# A nanobody against the C-terminal end of a thioredoxin-like domain

An isoleucine ends the chain of the target, a thioredoxin-like fold domain-containing protein, and offers its backbone to the starting nanobody for hydrogen bonds. The site takes in this short tail, the helix before it and a few neighboring residues. Every structure and effect described here is a prediction, with no input from binding measurements.

Target sequence: MTKQNIKVLGSGCATCETLYNKVLAVAKEIEPTTEVEYSTDISKIVELGAMSSPVFAINDKIITAGRIPDDEEIKTAILENSKI

Starting nanobody: QVQLVESGGGLVQAEGSLRLSCLVSGDDSNFLFMGWYRQAPGKQREFVARILKSGKTMYADSVRGRFTISKDNSKKTLYLQMGSLQPEDTAVYYCRLLLKGNYWGQGTQVTVSS

Numbering runs sequentially along each chain and follows no antibody scheme. All substitutions are in the binder. Each variant is built on and compared with the reference, the best design up to that point.

## CDR2 and the target's tail

The first substitution is methionine 58 to isoleucine in CDR2, where the methionine lies against target Glu80, Asn81, Ser82 and Lys83. With isoleucine introduced, predicted affinity rises, and this variant becomes the reference. Ile58 touches only target Glu80, so the contacts do not explain the gain. A stiffer, branched side chain may cost less to hold in place.

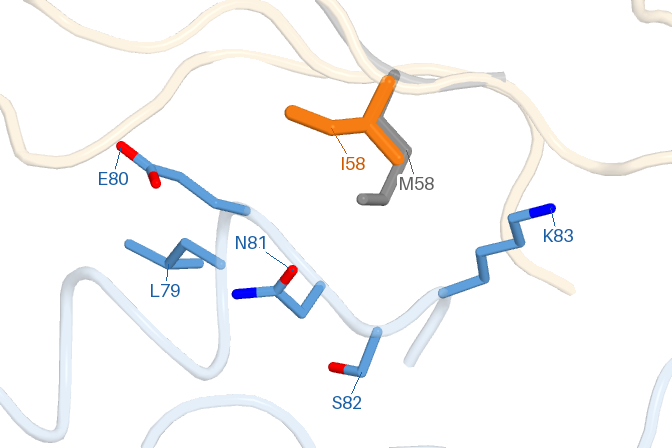
Methionine 58 to isoleucine, with the old side chain gray, the new one orange and target Leu79 through Lys83 blue. Dashes in these pictures mark polar contacts in a single prediction; the discussion ignores those that don't recur across predictions.

Arginine 50 to phenylalanine in CDR2 is paired with arginine 96 to isoleucine in CDR3. Arg50 hydrogen-bonds to the backbone of target Leu79, Ser82 and Ile84 and rests on Leu79, while Arg96 bonds to the backbone of target Ile30. The modelled complex is likely far looser than with the reference, and no reliable pose emerges. Neither new side chain can donate hydrogen bonds, a plausible cause at either position.

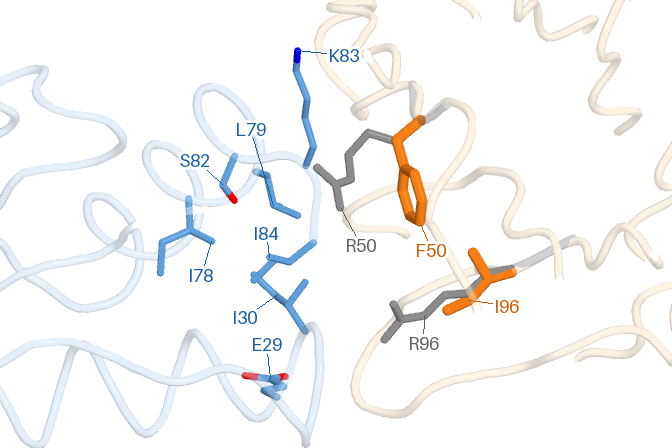
Arginine 50 to phenylalanine and arginine 96 to isoleucine, laid onto the reference pose near target Ile30, Leu79, Ser82 and Ile84.

## CDR1 and CDR2 along the target's helix

Phenylalanine 33 to leucine and leucine 52 to tryptophan alter residues that cover target Leu79, with Leu52 also reaching target Glu80. Predicted affinity is much lower than the reference's, and the binder cannot be placed with confidence. Losing the flat ring at 33 or crowding the helix at 52 could each spoil the fit.

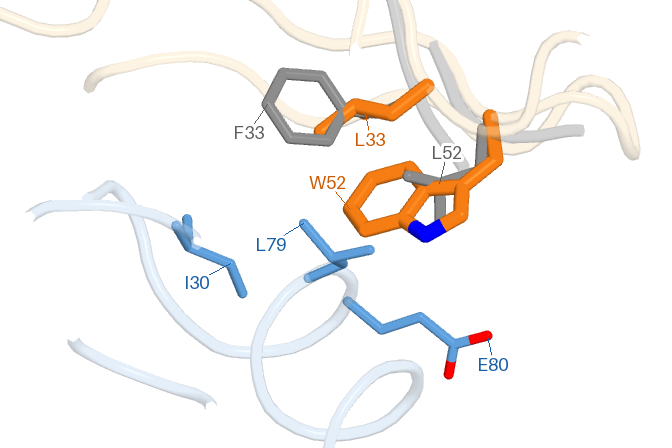
Phenylalanine 33 to leucine and leucine 52 to tryptophan, laid onto the reference pose beside target Ile30, Leu79 and Glu80.

Phenylalanine 33 to methionine comes with arginine 50 to valine. Both old residues touch target Leu79, and the arginine also bonds to the tail's backbone. The prediction marks this as probably a much worse binder, with no settled pose. Valine cannot replace those bonds, and flexible methionine may cover the helix less well, but the effects cannot be separated.

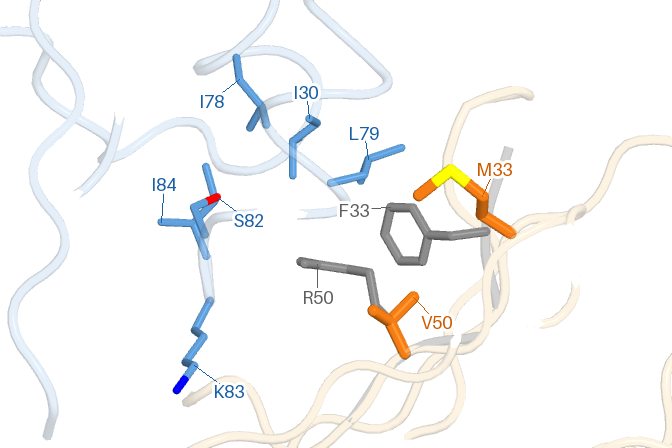
Phenylalanine 33 to methionine and arginine 50 to valine, laid onto the reference pose near target Leu79, Ser82 and Ile84.

Leucine 32 to phenylalanine is combined with isoleucine 58 to arginine. In the reference, Leu32 grazes target Lys75 and Leu79, and Ile58 rests on target Glu80. With both substitutions in place, the binder is expected to bind much worse, and its position is uncertain. The larger ring may not fit, or the new arginine may be repelled by target Lys83.

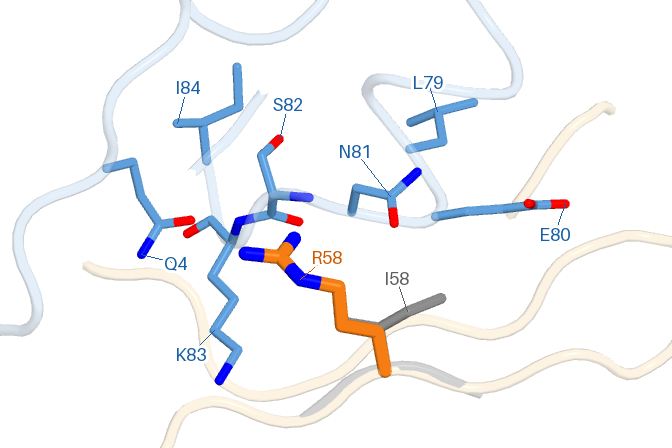
Isoleucine 58 to arginine, laid onto the reference pose beside target Gln4 and Leu79 through Ile84.

Leucine 32 to aspartate changes the same lightly engaged position, alongside lysine 56 to arginine. Lys56 lies against target Glu80 and forms a salt bridge with it. Computationally, this variant binds favorably compared with the reference, and both substitutions are carried forward. Asp32 has no steady contact, and Arg56 only brushes Glu80. Elsewhere, binder Phe33 gains target Thr76 and Glu80, binder Ile58 gains target Lys83, and binder Leu52 loses target Leu79. The benefit may come from this resettling, and neither substitution can be credited alone.

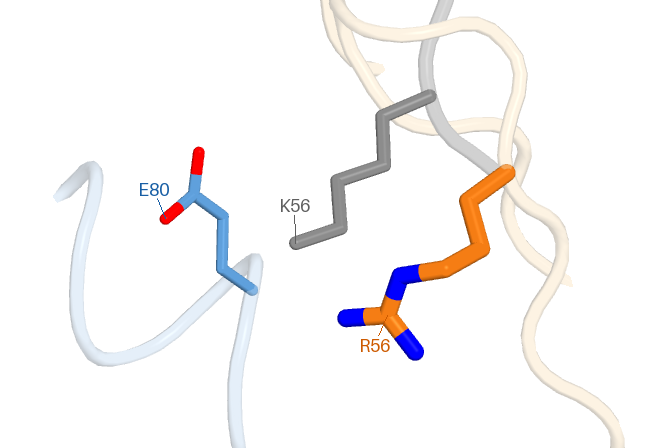
Lysine 56 to arginine beside target Glu80.

## Around the helix, from CDR1 to CDR3

Phenylalanine 33 to aspartate is joined by glycine 101 to glutamate. Phe33 now spans target Thr76, Leu79 and Glu80, and Gly101 makes a backbone hydrogen bond with target Lys75. With these acids introduced, predicted affinity falls sharply and no dependable pose remains. Aspartate would put a negative charge near target Glu80 while uncovering Leu79, and replacing glycine may strain CDR3.

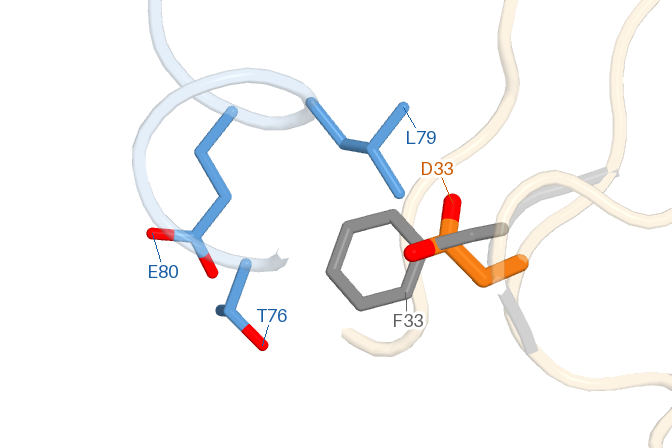
Phenylalanine 33 to aspartate, laid onto the reference pose against target Thr76, Leu79 and Glu80.

Isoleucine 58 to asparagine accompanies leucine 98 to phenylalanine. Ile58 touches target Glu80 and Lys83, while Leu98 sits on target Leu79 and makes a backbone hydrogen bond with target Lys75. The computed complex is likely much looser than with the reference. Asn58 bonds to the backbone of target Ser82 and Phe98 still meets Leu79, but binder Phe33 loses Glu80. The new bond apparently cannot offset lost nonpolar packing or the ring's extra bulk.

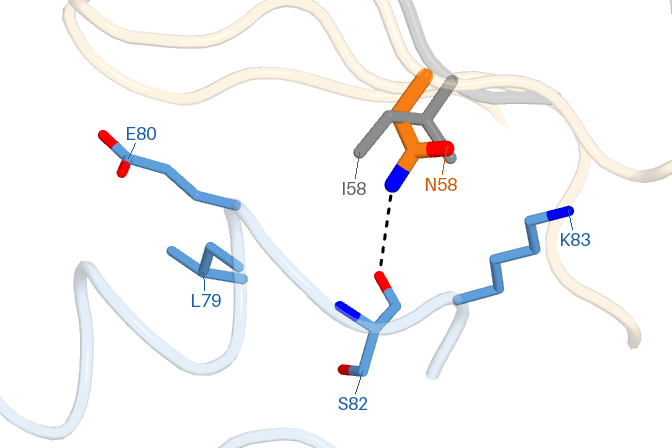
Isoleucine 58 to asparagine among target Leu79, Glu80, Ser82 and Lys83.

Aspartate 28 to phenylalanine changes a CDR1 residue with no lasting target contact. Predicted affinity is similar to the reference's, and the reference stays. Phe28 makes no steady contact either. Binder Asp32 meets target Lys75 but nears the like charges of target Glu29 and Glu72. Binder Phe33 loses target Thr76 and Glu80, and binder Tyr59 loses its bond to target Lys83. These shifts seem to have little net effect.

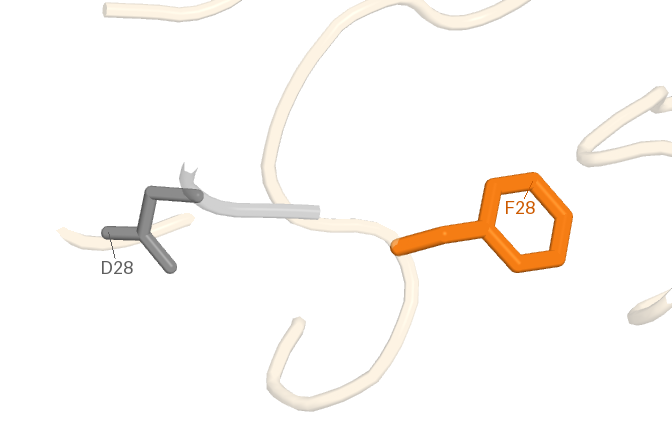
Aspartate 28 to phenylalanine, with the old binder laid onto the new pose and no target residue close enough to draw.

Arginine 50 to tryptophan is made with tyrosine 59 to tryptophan. Arg50 ties the target's helix end to its tail, and Tyr59 makes a backbone hydrogen bond with target Lys83. With both in place, the modelled binder plausibly binds far worse, and it finds no convincing pose. Tryptophan probably cannot reproduce arginine's fan of hydrogen bonds, though position 59 may contribute too.

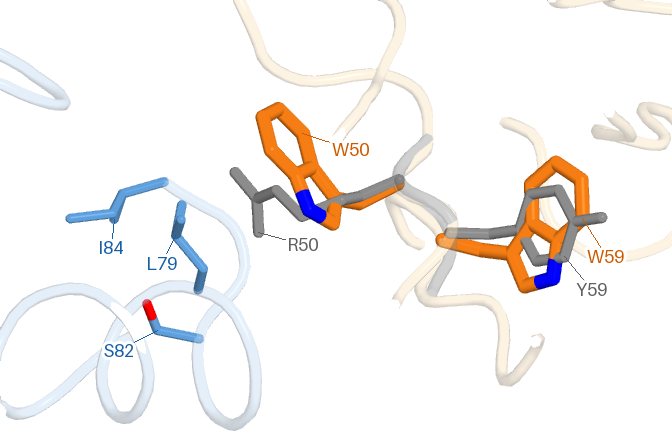
Arginine 50 to tryptophan and tyrosine 59 to tryptophan, laid onto the reference pose near target Leu79, Ser82 and Ile84.

Aspartate 28 to phenylalanine returns, now with phenylalanine 33 to tyrosine. Asp28 has no steady partner, while Phe33 covers target Thr76, Leu79 and Glu80. In the computation, this variant compares favorably with the reference and replaces it. Tyr33 keeps the ring's contacts and adds a hydrogen bond to Glu80. Binder Lys53 gains a backbone bond to the same glutamate, while binder Ile58 loses target Glu80 and Lys83. Since Phe28 was neutral alone and still lacks a partner, the tyrosine hydroxyl is the likely source of the gain.

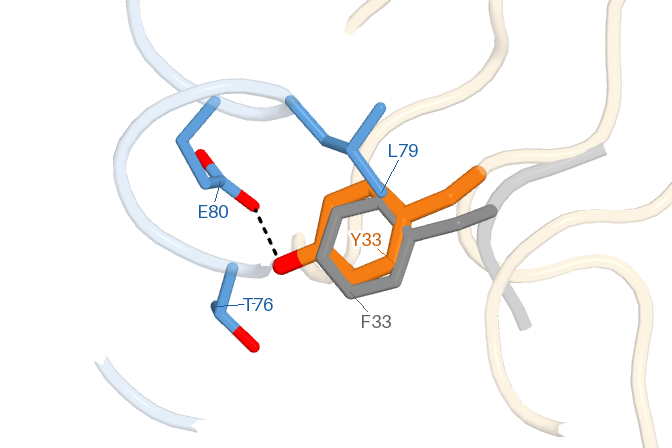
Phenylalanine 33 to tyrosine against target Thr76, Leu79 and Glu80.

Arginine 96 to leucine changes the CDR3 residue that bonds to the backbone of target Ile30. With leucine introduced, predicted affinity drops steeply. Leu96 makes no stable contact, and binder Lys53 loses its bond to target Glu80. Binder Arg45 picks up the Ile30 backbone, apparently without compensating, which suggests that position 96 needs a long hydrogen-bond donor.

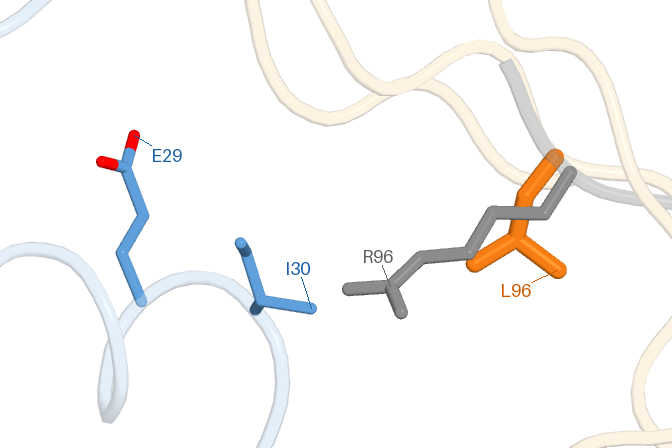
Arginine 96 to leucine near target Glu29 and Ile30.

Leucine 99 to phenylalanine enlarges a CDR3 residue that only skims target Lys75. The predicted complex is likely far looser than with the reference. Phe99 has no steady contact, and binder Tyr33 loses target Thr76 and Glu80, including the hydrogen bond. Binder Asp32 gains a salt bridge to target Lys75 but approaches target Glu72. The ring may shift the binder along the helix at Tyr33's expense.

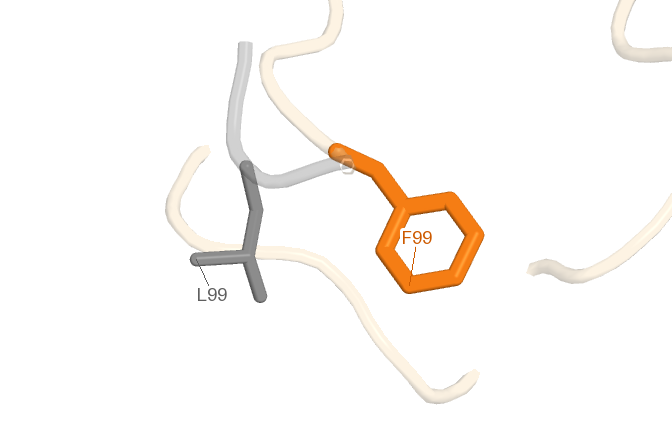
Leucine 99 to phenylalanine, with the old binder laid onto the new pose and no target residue near enough to draw.

## CDR2 where helix meets tail

Arginine 50 to threonine is made alone, at the residue that bonds to the backbone of target Leu79, Ser82 and Ile84. Computed affinity is far below the reference's, and no trustworthy pose results. This variant isolates Arg50. Threonine is polar, but probably too short to bridge helix and tail.

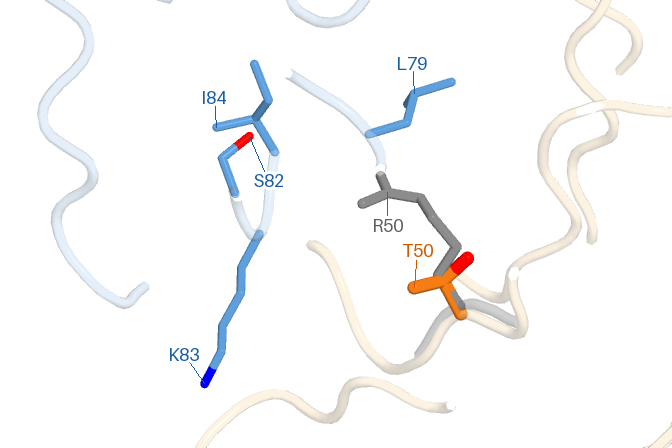
Arginine 50 to threonine, laid onto the reference pose near target Leu79, Ser82, Lys83 and Ile84.

Arginine 50 to serine changes that bridging residue again, together with leucine 52 to asparagine, where the leucine rests on target Glu80. By prediction, this is probably a much worse binder, and its placement is unresolved. Losing arginine may be enough to account for that, so little can be inferred about Asn52.

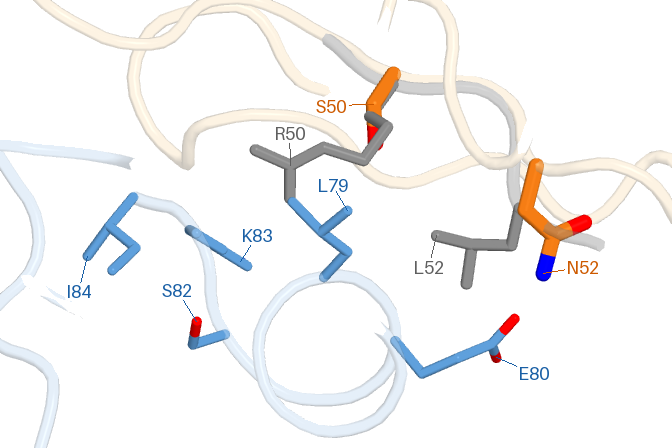
Arginine 50 to serine and leucine 52 to asparagine, laid onto the reference pose near target Leu79, Glu80, Ser82 and Ile84.

Leucine 52 to alanine shortens the side chain lying on target Glu80. With alanine in place, the binder is expected to bind worse. Ala52 hardly reaches Glu80, and binder Lys53, Tyr59 and Leu98 lose their backbone bonds to the target. Binder Phe47, Ile58 and Leu99 gain contacts with target Ile84, Lys83 and Lys75, respectively. Leucine's bulk probably helps seat the loops on the helix.

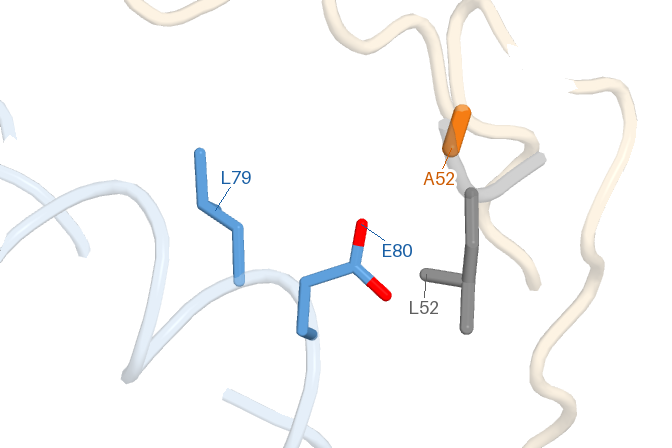
Leucine 52 to alanine beside target Leu79 and Glu80.

Arginine 50 to isoleucine and leucine 52 to tyrosine replace the residues that hold the target's tail backbone and cover its Glu80, respectively. Computationally, the variant binds very unfavorably compared with the reference and has no well-defined pose. The missing arginine hydrogen bonds are again the likely cause, possibly compounded by crowding from tyrosine.

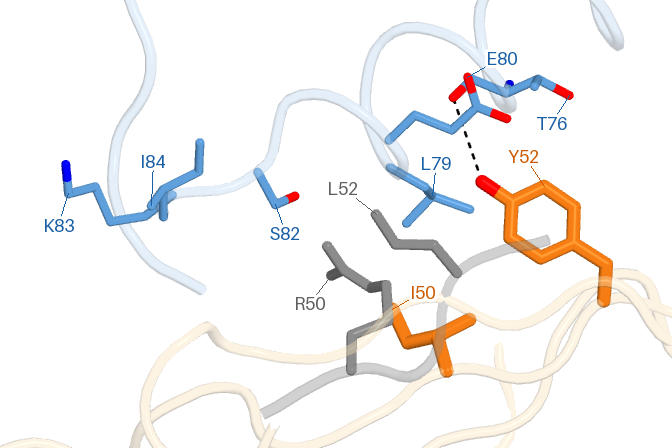
Arginine 50 to isoleucine and leucine 52 to tyrosine near target Thr76, Leu79, Glu80, Ser82 and Ile84.

## The whole interface

The best design carries aspartate 28 to phenylalanine, leucine 32 to aspartate, phenylalanine 33 to tyrosine, lysine 56 to arginine and methionine 58 to isoleucine. It is predicted to bind far better than the starting nanobody, with a confidently modelled interface.

Final sequence: QVQLVESGGGLVQAEGSLRLSCLVSGDFSNFDYMGWYRQAPGKQREFVARILKSGRTIYADSVRGRFTISKDNSKKTLYLQMGSLQPEDTAVYYCRLLLKGNYWGQGTQVTVSS

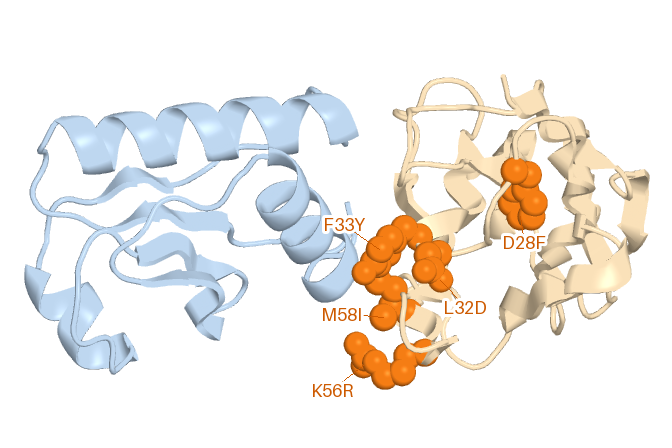
The final complex, with the target pale blue, the binder pale orange and side chains that differ from the start as orange spheres.

## What this target wants from a binder

The predictions favor long hydrogen-bond donors that reach the target's exposed backbone: binder Arg50 for target Leu79, Ser82 and Ile84, and binder Arg96 for target Ile30. On the helix they favor an aromatic ring at binder position 33, preferably tyrosine for its bond to target Glu80, with leucines retained at 52, 98 and 99.

The binder's framework adds contacts that no variant tests. Tyr37 holds target Ile84, Phe47 and Asp61 meet target Lys83, and Arg45 pairs with target Glu31. Binder Ile58, and Asp32 together with Arg56, are favored for less clear reasons, while Phe28 appears incidental.

The predictions argue against replacing binder Arg50 or Arg96, trimming Leu52 to alanine, or enlarging Leu99 to phenylalanine. Nonaromatic residues at binder position 33 and polar or charged ones at 58 also look best avoided, though that evidence comes only from paired substitutions.